The binder covers a surface of a DUF2203 domain-containing protein from Gemmatimonadaceae that runs from a helical face, rich in aromatic and small nonpolar side chains, onto neighboring strands and loops. It is a 92-residue minibinder that initially meets this surface with helices 1 and 3.

Target sequence: MTTTTHAPRDARPPITVEQANRMLPLVRRIVADLVADYRRWRDAVAAFEVHAASGRADPGDAAAARLQQTVQRLAADIQHYLGELAALGVECRGLDDGLVDFPGEVDGQRAYLCWKLGEPSVEWWHRPEAGFAGRQRLVPNDADAAGAAR

Starting binder sequence: MSEEEQARQLLTIIANFIISVLVFLMIEIRQERYRSADDDDDDDRYDDLVDLFREFQELYNRIVAALETGDTGGLDDIVAELRRLIRRFLNR

Backbone model:
């Protein structure tokens, strides 16, 4: 069953280190906004907890309703940013730390090229089974894709 | 507005809030499924997220039942449980 029945796979071609670094100015902007909105979302959730606990009920519960609406709007914004990353073929690994993976390949094998908000370029990769903890630095022949020669 | 009407409004607002949290928990659970299967810490995080999702869902179901029957007498207990779950969610 190894040739005709495969696990679902990404329909997009692998992303090269060069492509990932060319995408990075846009990806960085999206990820920065996503992380900032996630922090705001968490703050709104915390405010909702305090407000609901105080038993403060305005006529029509306007304050609680406004906080719930804020939580809902920020959730929709974050979902929109995740959709933009997905459209680029980029996988978000964490809303809090801005870690993303670019589905690529290294030495002809499937790999994730990984980048974290705050890093200057895409310089790391890991095999799918190894995860972020097992990431390795890209070899020197990939330095052209990272833009070091320019 | 009567106390009963205020309680029903607050329960409705809480239910809608819980939906937003459940959506986020589903996103985070999905992200944890893509991590390496060989990391025991990842399994603990996944299980914690699933447990938290289940508890928020149970609270949501309790709220819906209260709204359907018109029984708002458990509002204080629902708010206390909501606060406990939110604190767990925010502190992970």

All structures and binding outcomes here are computed predictions, not laboratory measurements. Residues belong to the binder unless identified as the target's. Each design makes two substitutions in the best design so far, so their separate effects can only be inferred.

Taken together, Gln9→Ala and Ile86→Ala appear to strongly disfavor predicted binding. Gln9 only grazes target Gly60, whereas Ile86, on helix 3, rests against target Glu49. The variant cannot be placed reliably on the target. Losing the isoleucine's nonpolar bulk is a plausible cause.

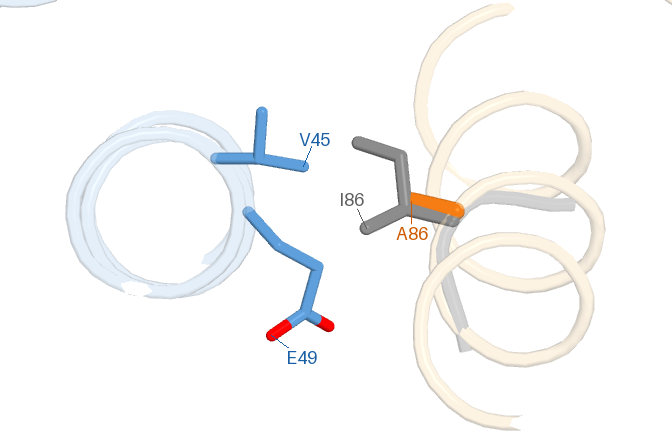
Ile86→Ala overlaid on the earlier pose, with the old side chain gray, the new one orange, and target Val45 and Glu49 blue. Only one of the repeated predictions is pictured each time, with dashes for its possible hydrogen bonds; the text goes by what most predictions agree on, which may be fewer bonds.

The Arg83→Tyr, Asn91→Ala variant is expected to bind far less tightly than the starting design. Arg83 lies against target Glu49 and Ala53 and forms a salt bridge with the glutamate, while Asn91 has no lasting contact. No dependable binding arrangement emerges, perhaps because tyrosine cannot replace the positive charge.

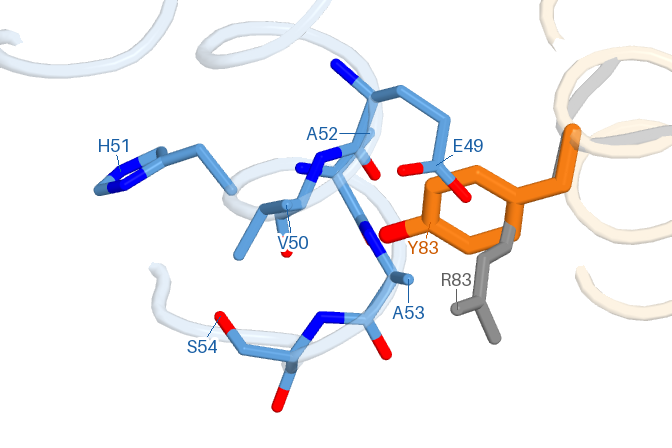
Arg83→Tyr overlaid on the earlier pose, near target Glu49, Ala52 and Ala53.

Per the model, Ile14→Leu with Arg87→Gln probably lowers affinity. Leu14 keeps the contact with target Phe48, but Gln87 offers target Glu49 a hydrogen bond in place of a salt bridge. The binder shifts, and Ile13 loses target Phe48, Ala64 and Ala65. Either the missing charge or leucine's different branching could be responsible.

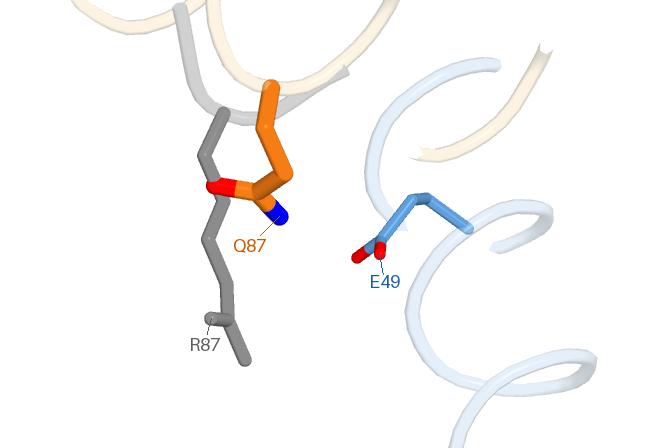
Arg87→Gln beside target Glu49.

With Gln6→Lys and Gln31→Ala on helix 1, predicted affinity increases over the starting design. Position 6 trades a glancing contact with target Asp61 for a salt bridge to target Asp58. Ala31 gives up a hydrogen bond to the backbone of target Cys92 but stays against target Arg93. Nearby, Arg35 gains hydrogen bonds to the backbone of target Arg93 and Phe132 and meets target Leu99, suggesting that the smaller alanine lets it settle in. Both substitutions are carried forward.

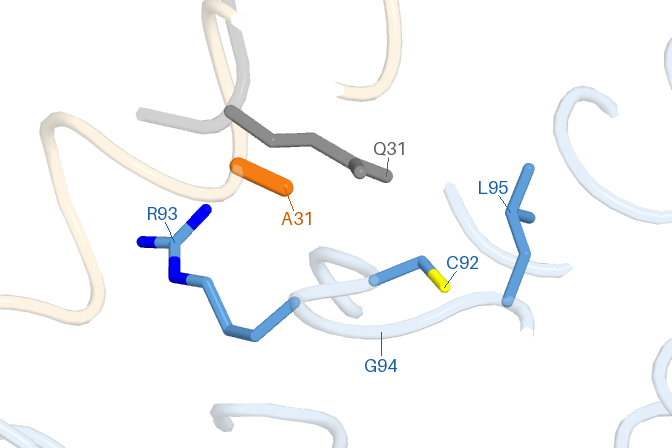
Gln31→Ala beside target Cys92, Arg93, Gly94 and Leu95.

When Phe17→Trp and Ile86→Met are modeled, the complex is greatly destabilized. Trp17 retains target Val45, Phe48 and Val71 and adds a hydrogen bond to target Gln68, while Met86 leaves target Glu49 and only brushes target Val45. The binder shifts, stripping contacts from Ile13. The larger ring may displace helix 1, or the flexible methionine may support helix 3 poorly.

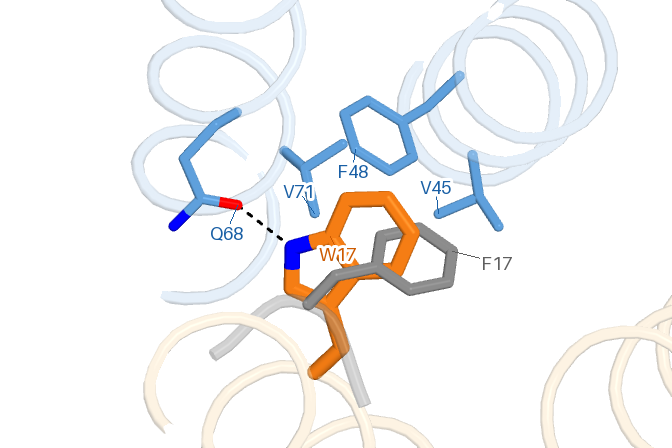
Phe17→Trp among target Val45, Phe48, Gln68 and Val71.

As a pair, Arg35→Tyr and Asn61→Asp appear to disfavor predicted binding. Position 61, on helix 2, has no steady target partner in either form. Tyr35 touches target Arg93 and Gly131 and hydrogen-bonds to target Asp101, but lacks arginine's salt bridge to target Asp97 and its bonds to the target backbone. The new contacts probably fail to repay those losses.

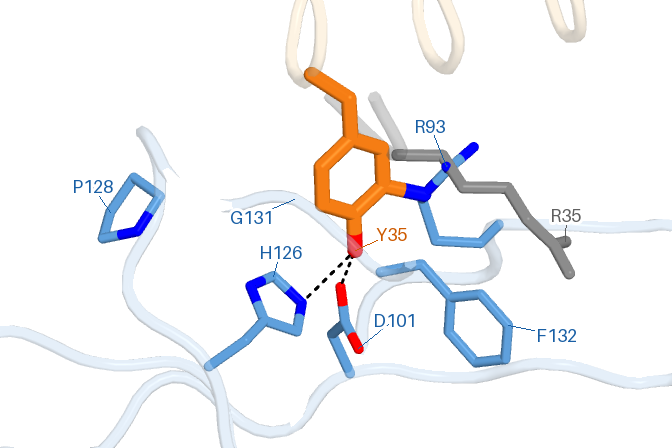
Arg35→Tyr near target Arg93, Asp101, Gly131 and Phe132, with the old binder overlaid on the new pose.

The Leu10→Lys, Arg92→Leu variant should, by prediction, bind about as well as the best design so far. Position 10 goes from skimming target Asp61 to hydrogen-bonding with the backbone of target Ala52, and Lys6 loses its salt bridge. At the C-terminus, Leu92 gives up a hydrogen bond to target Tyr38 but removes a positive charge near target Arg42. The gains and losses may cancel, and neither substitution is kept.

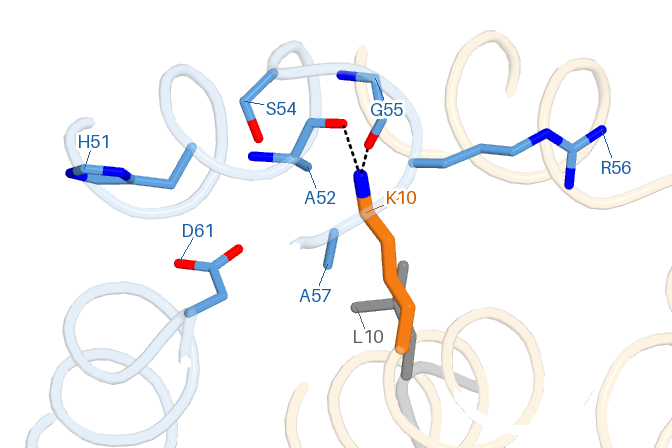
Leu10→Lys near target Ala52, Arg56 and Asp61.

According to the model, Phe17→Lys with Ile86→Ala probably lowers affinity sharply. Phe17's contacts with target Val45, Phe48 and Val71 vanish, as does Ile86's with target Glu49, and the binder sits differently altogether. A charged lysine likely suits this nonpolar patch poorly, and alanine may be too short to reach the target.

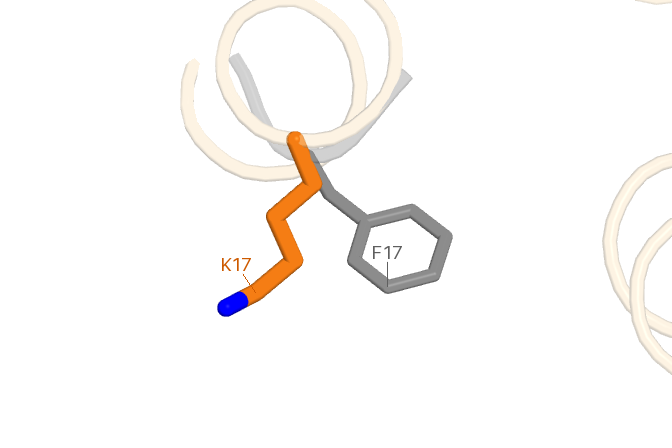
Phe17→Lys, with the old binder overlaid on the new pose.

With Phe17→Leu and Ile86→Leu, computed affinity rises above that of the best design so far. Leu17 keeps target Phe48 and Val71 but releases target Val45, which Leu86 now covers along with target Glu49. Ser20 gains target Trp41, and Tyr34 gains target Tyr112 and a backbone hydrogen bond to target Phe132, though Val23 and Ile27 give up some packing. The leucines may share the nonpolar patch more comfortably, and both are carried forward.

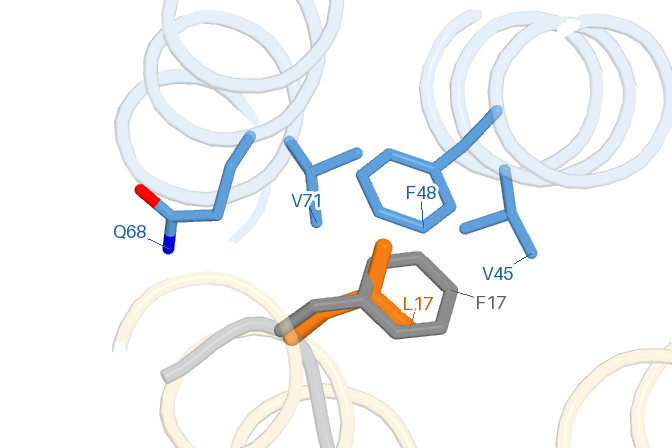
Phe17→Leu among target Val45, Phe48, Gln68 and Val71.

When Asp38→Asn and Val79→Ile are modeled, the complex's stability is essentially unaffected. In the loop after helix 1, Asn38 loses the packing and backbone hydrogen bond with target Glu129, which suggests these are dispensable. Position 79 only grazes target Ala52 with either side chain. Neither substitution is kept.

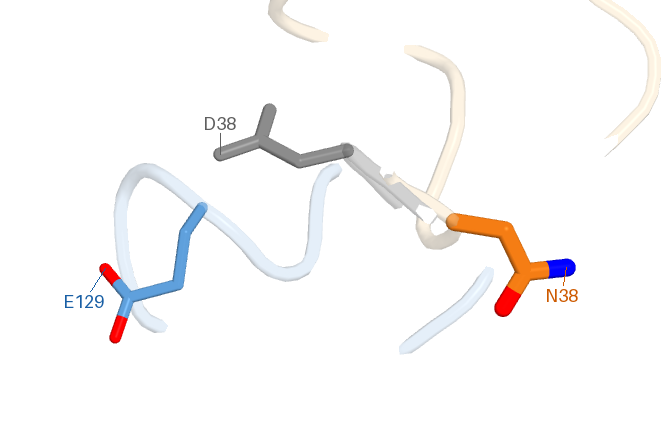
Asp38→Asn beside target Glu129.

In combination, Leu82→Arg and Leu90→Val appear to strongly disfavor modeled binding. Arg82 exchanges packing against target Phe48 for a salt bridge to target Glu49. The shorter Val90 retains target Val45 and Ala46 but loses both packing and a backbone hydrogen bond with target Arg42. Ile13, Ile14 and Asn16 also shed contacts, so these helix 3 leucines may help seat helix 1.

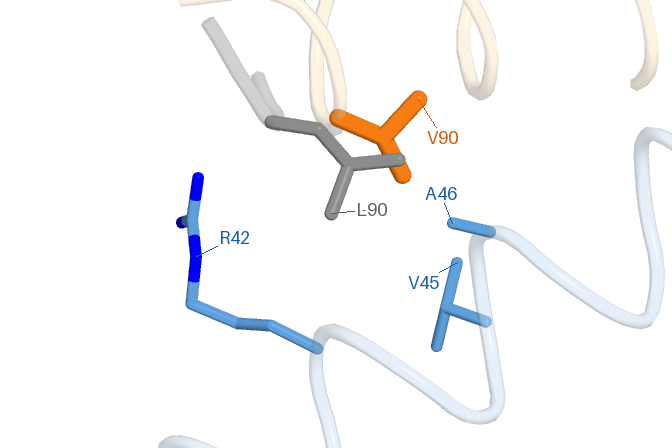
Leu90→Val beside target Arg42, Val45 and Ala46.

The Asp76→His, Leu86→Met variant is expected to bind much less tightly than the best design so far. His76 loses the salt bridge to target Arg56, while Met86 still meets target Val45 and Glu49. Ile13, Asn16 and Tyr34 lose contacts too. The missing charge is a plausible cause, but methionine's different shape may also matter.

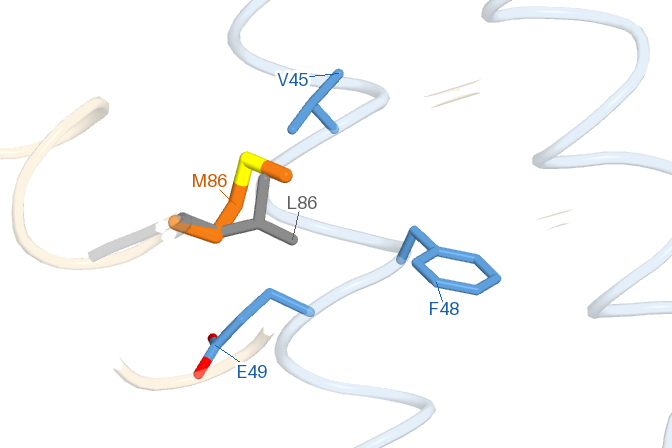
Leu86→Met beside target Val45, Phe48 and Glu49.

Per the model, Leu10→Ile with Ser36→Val probably leaves affinity about the same. Leu10 is only just in reach of target Arg56 and Ala64, and Ile10 has no lasting contact. Val36, like serine, merely skims the target loop around Ala130. Such marginal contacts probably offer little to lose, and the pair is not retained.

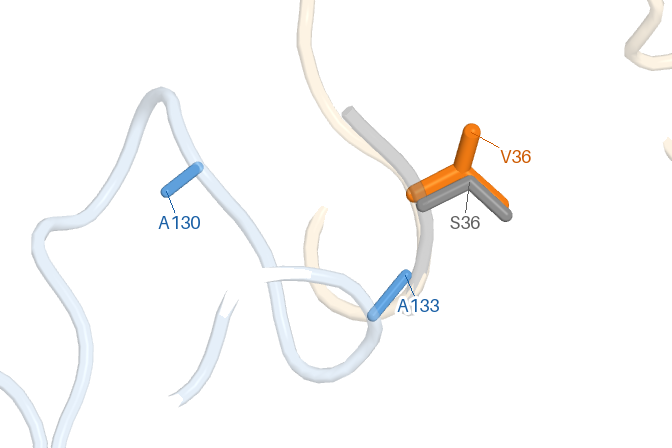
Ser36→Val near target Ala130 and Ala133.

With Tyr34→Trp and Arg35→Tyr at the end of helix 1, predicted affinity decreases. Trp34 keeps target Arg93 but loses target Tyr112. Tyr35 lies against target Arg93, Leu99, His126 and Gly131, without the salt bridge to target Asp97. The backbone hydrogen bonds tying positions 34, 35, 37 and 38 to the target loop disappear, and aromatic packing seems a poor replacement for that network.

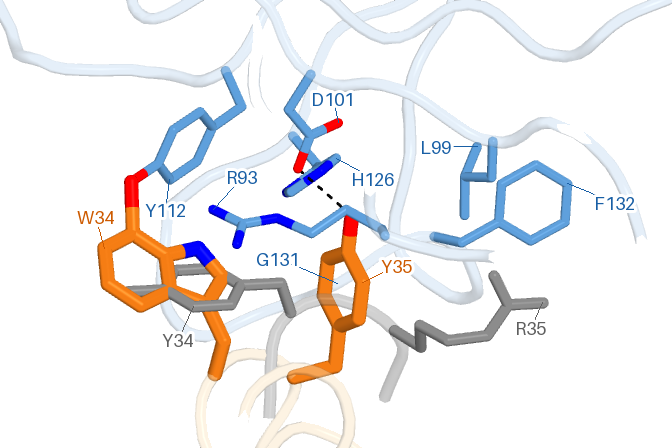
Tyr34→Trp and Arg35→Tyr among target Arg93, Leu99, Tyr112, His126 and Phe132.

When Phe24→Trp and Asp38→Pro are modeled, the complex is destabilized. Trp24 keeps target Tyr38, Trp41, Ala75, Ile78 and Leu95 and adds target Gln79, yet Ile13, Asn16 and Tyr34 lose contacts. Pro38 lets go of target Glu129, as Asn38 did without evident cost. Crowding by tryptophan or proline's restricted backbone is therefore a likelier explanation.

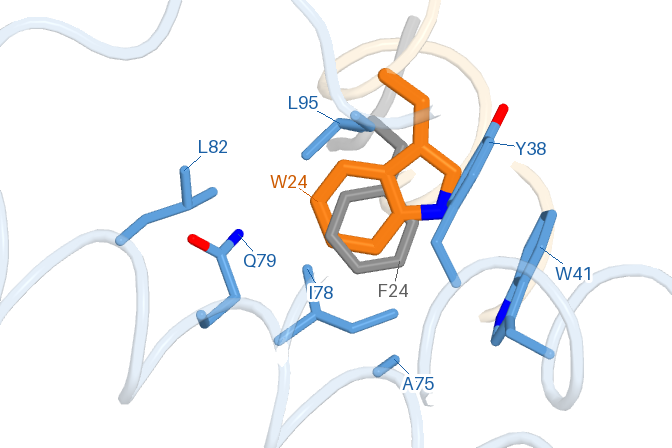
Phe24→Trp among target Tyr38, Trp41, Ala75, Ile78, Gln79 and Leu95.

Taken together, Lys6→Phe and Val23→Tyr appear neutral for predicted binding. Lys6, by now only brushing target Asp58, gives way to a ring against target Arg56, Gly60 and Asp61. Tyr23 turns a faint contact with target Gln79 into packing against target Gln79 and Leu82. The contacts do not explain why this brings no gain, and neither substitution is kept.

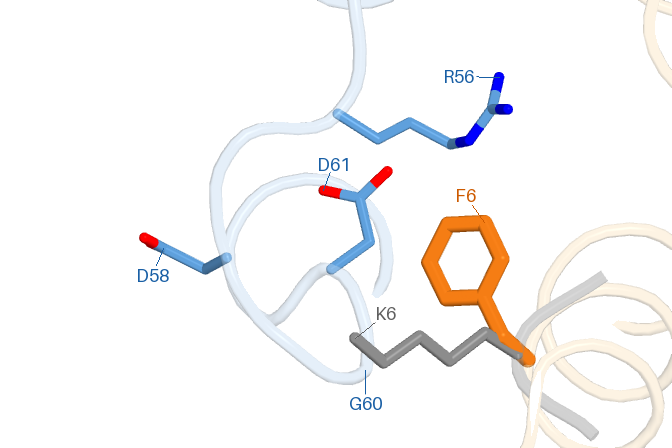
Lys6→Phe near target Arg56, Asp58, Gly60 and Asp61.

The best design overall carries Gln6→Lys, Phe17→Leu, Gln31→Ala and Ile86→Leu. It is predicted to bind far better than the starting design, with a confidently modeled interface.

Final binder sequence: MSEEEKARQLLTIIANLIISVLVFLMIEIRAERYRSADDDDDDDRYDDLVDLFREFQELYNRIVAALETGDTGGLDDIVAELRRLLRRFLNR

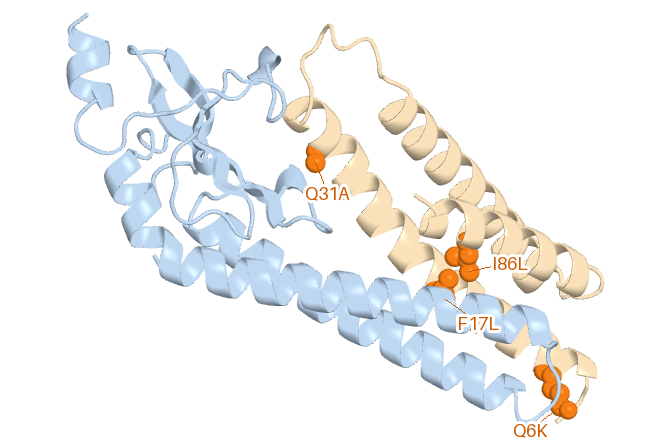
The whole final complex, with the target pale blue, the binder pale orange, and side chains that differ from the start as orange spheres.

The predictions favor a closely fitted nonpolar center. Ile13, Ile14, Leu17 and Leu82 gather around target Phe48, Leu86 and Leu90 cover target Val45, and Phe24 and Phe89 meet target Trp41. Leucine at both 17 and 86 is the best combination tried. Around this center, the favored design pairs charges: Arg83 and Arg87 with target Glu49, Asp76 with target Arg56, and Arg35 with target Asp97. At the end of helix 1, a small Ala31 accompanies Tyr34 and Arg35, whose backbones hydrogen-bond to the target loop.

Positions 6, 10, 23, 36, 79 and 92 appear to tolerate change. Although no substitution is tested alone, the predictions argue against tryptophan at 17, 24 or 34, positive charge at 17 or 82, alanine or methionine at 86, valine at 90, and removing the charges at 35, 76, 83 or 87. They favor side chains that keep both helices seated over those that add a local contact at the expense of others.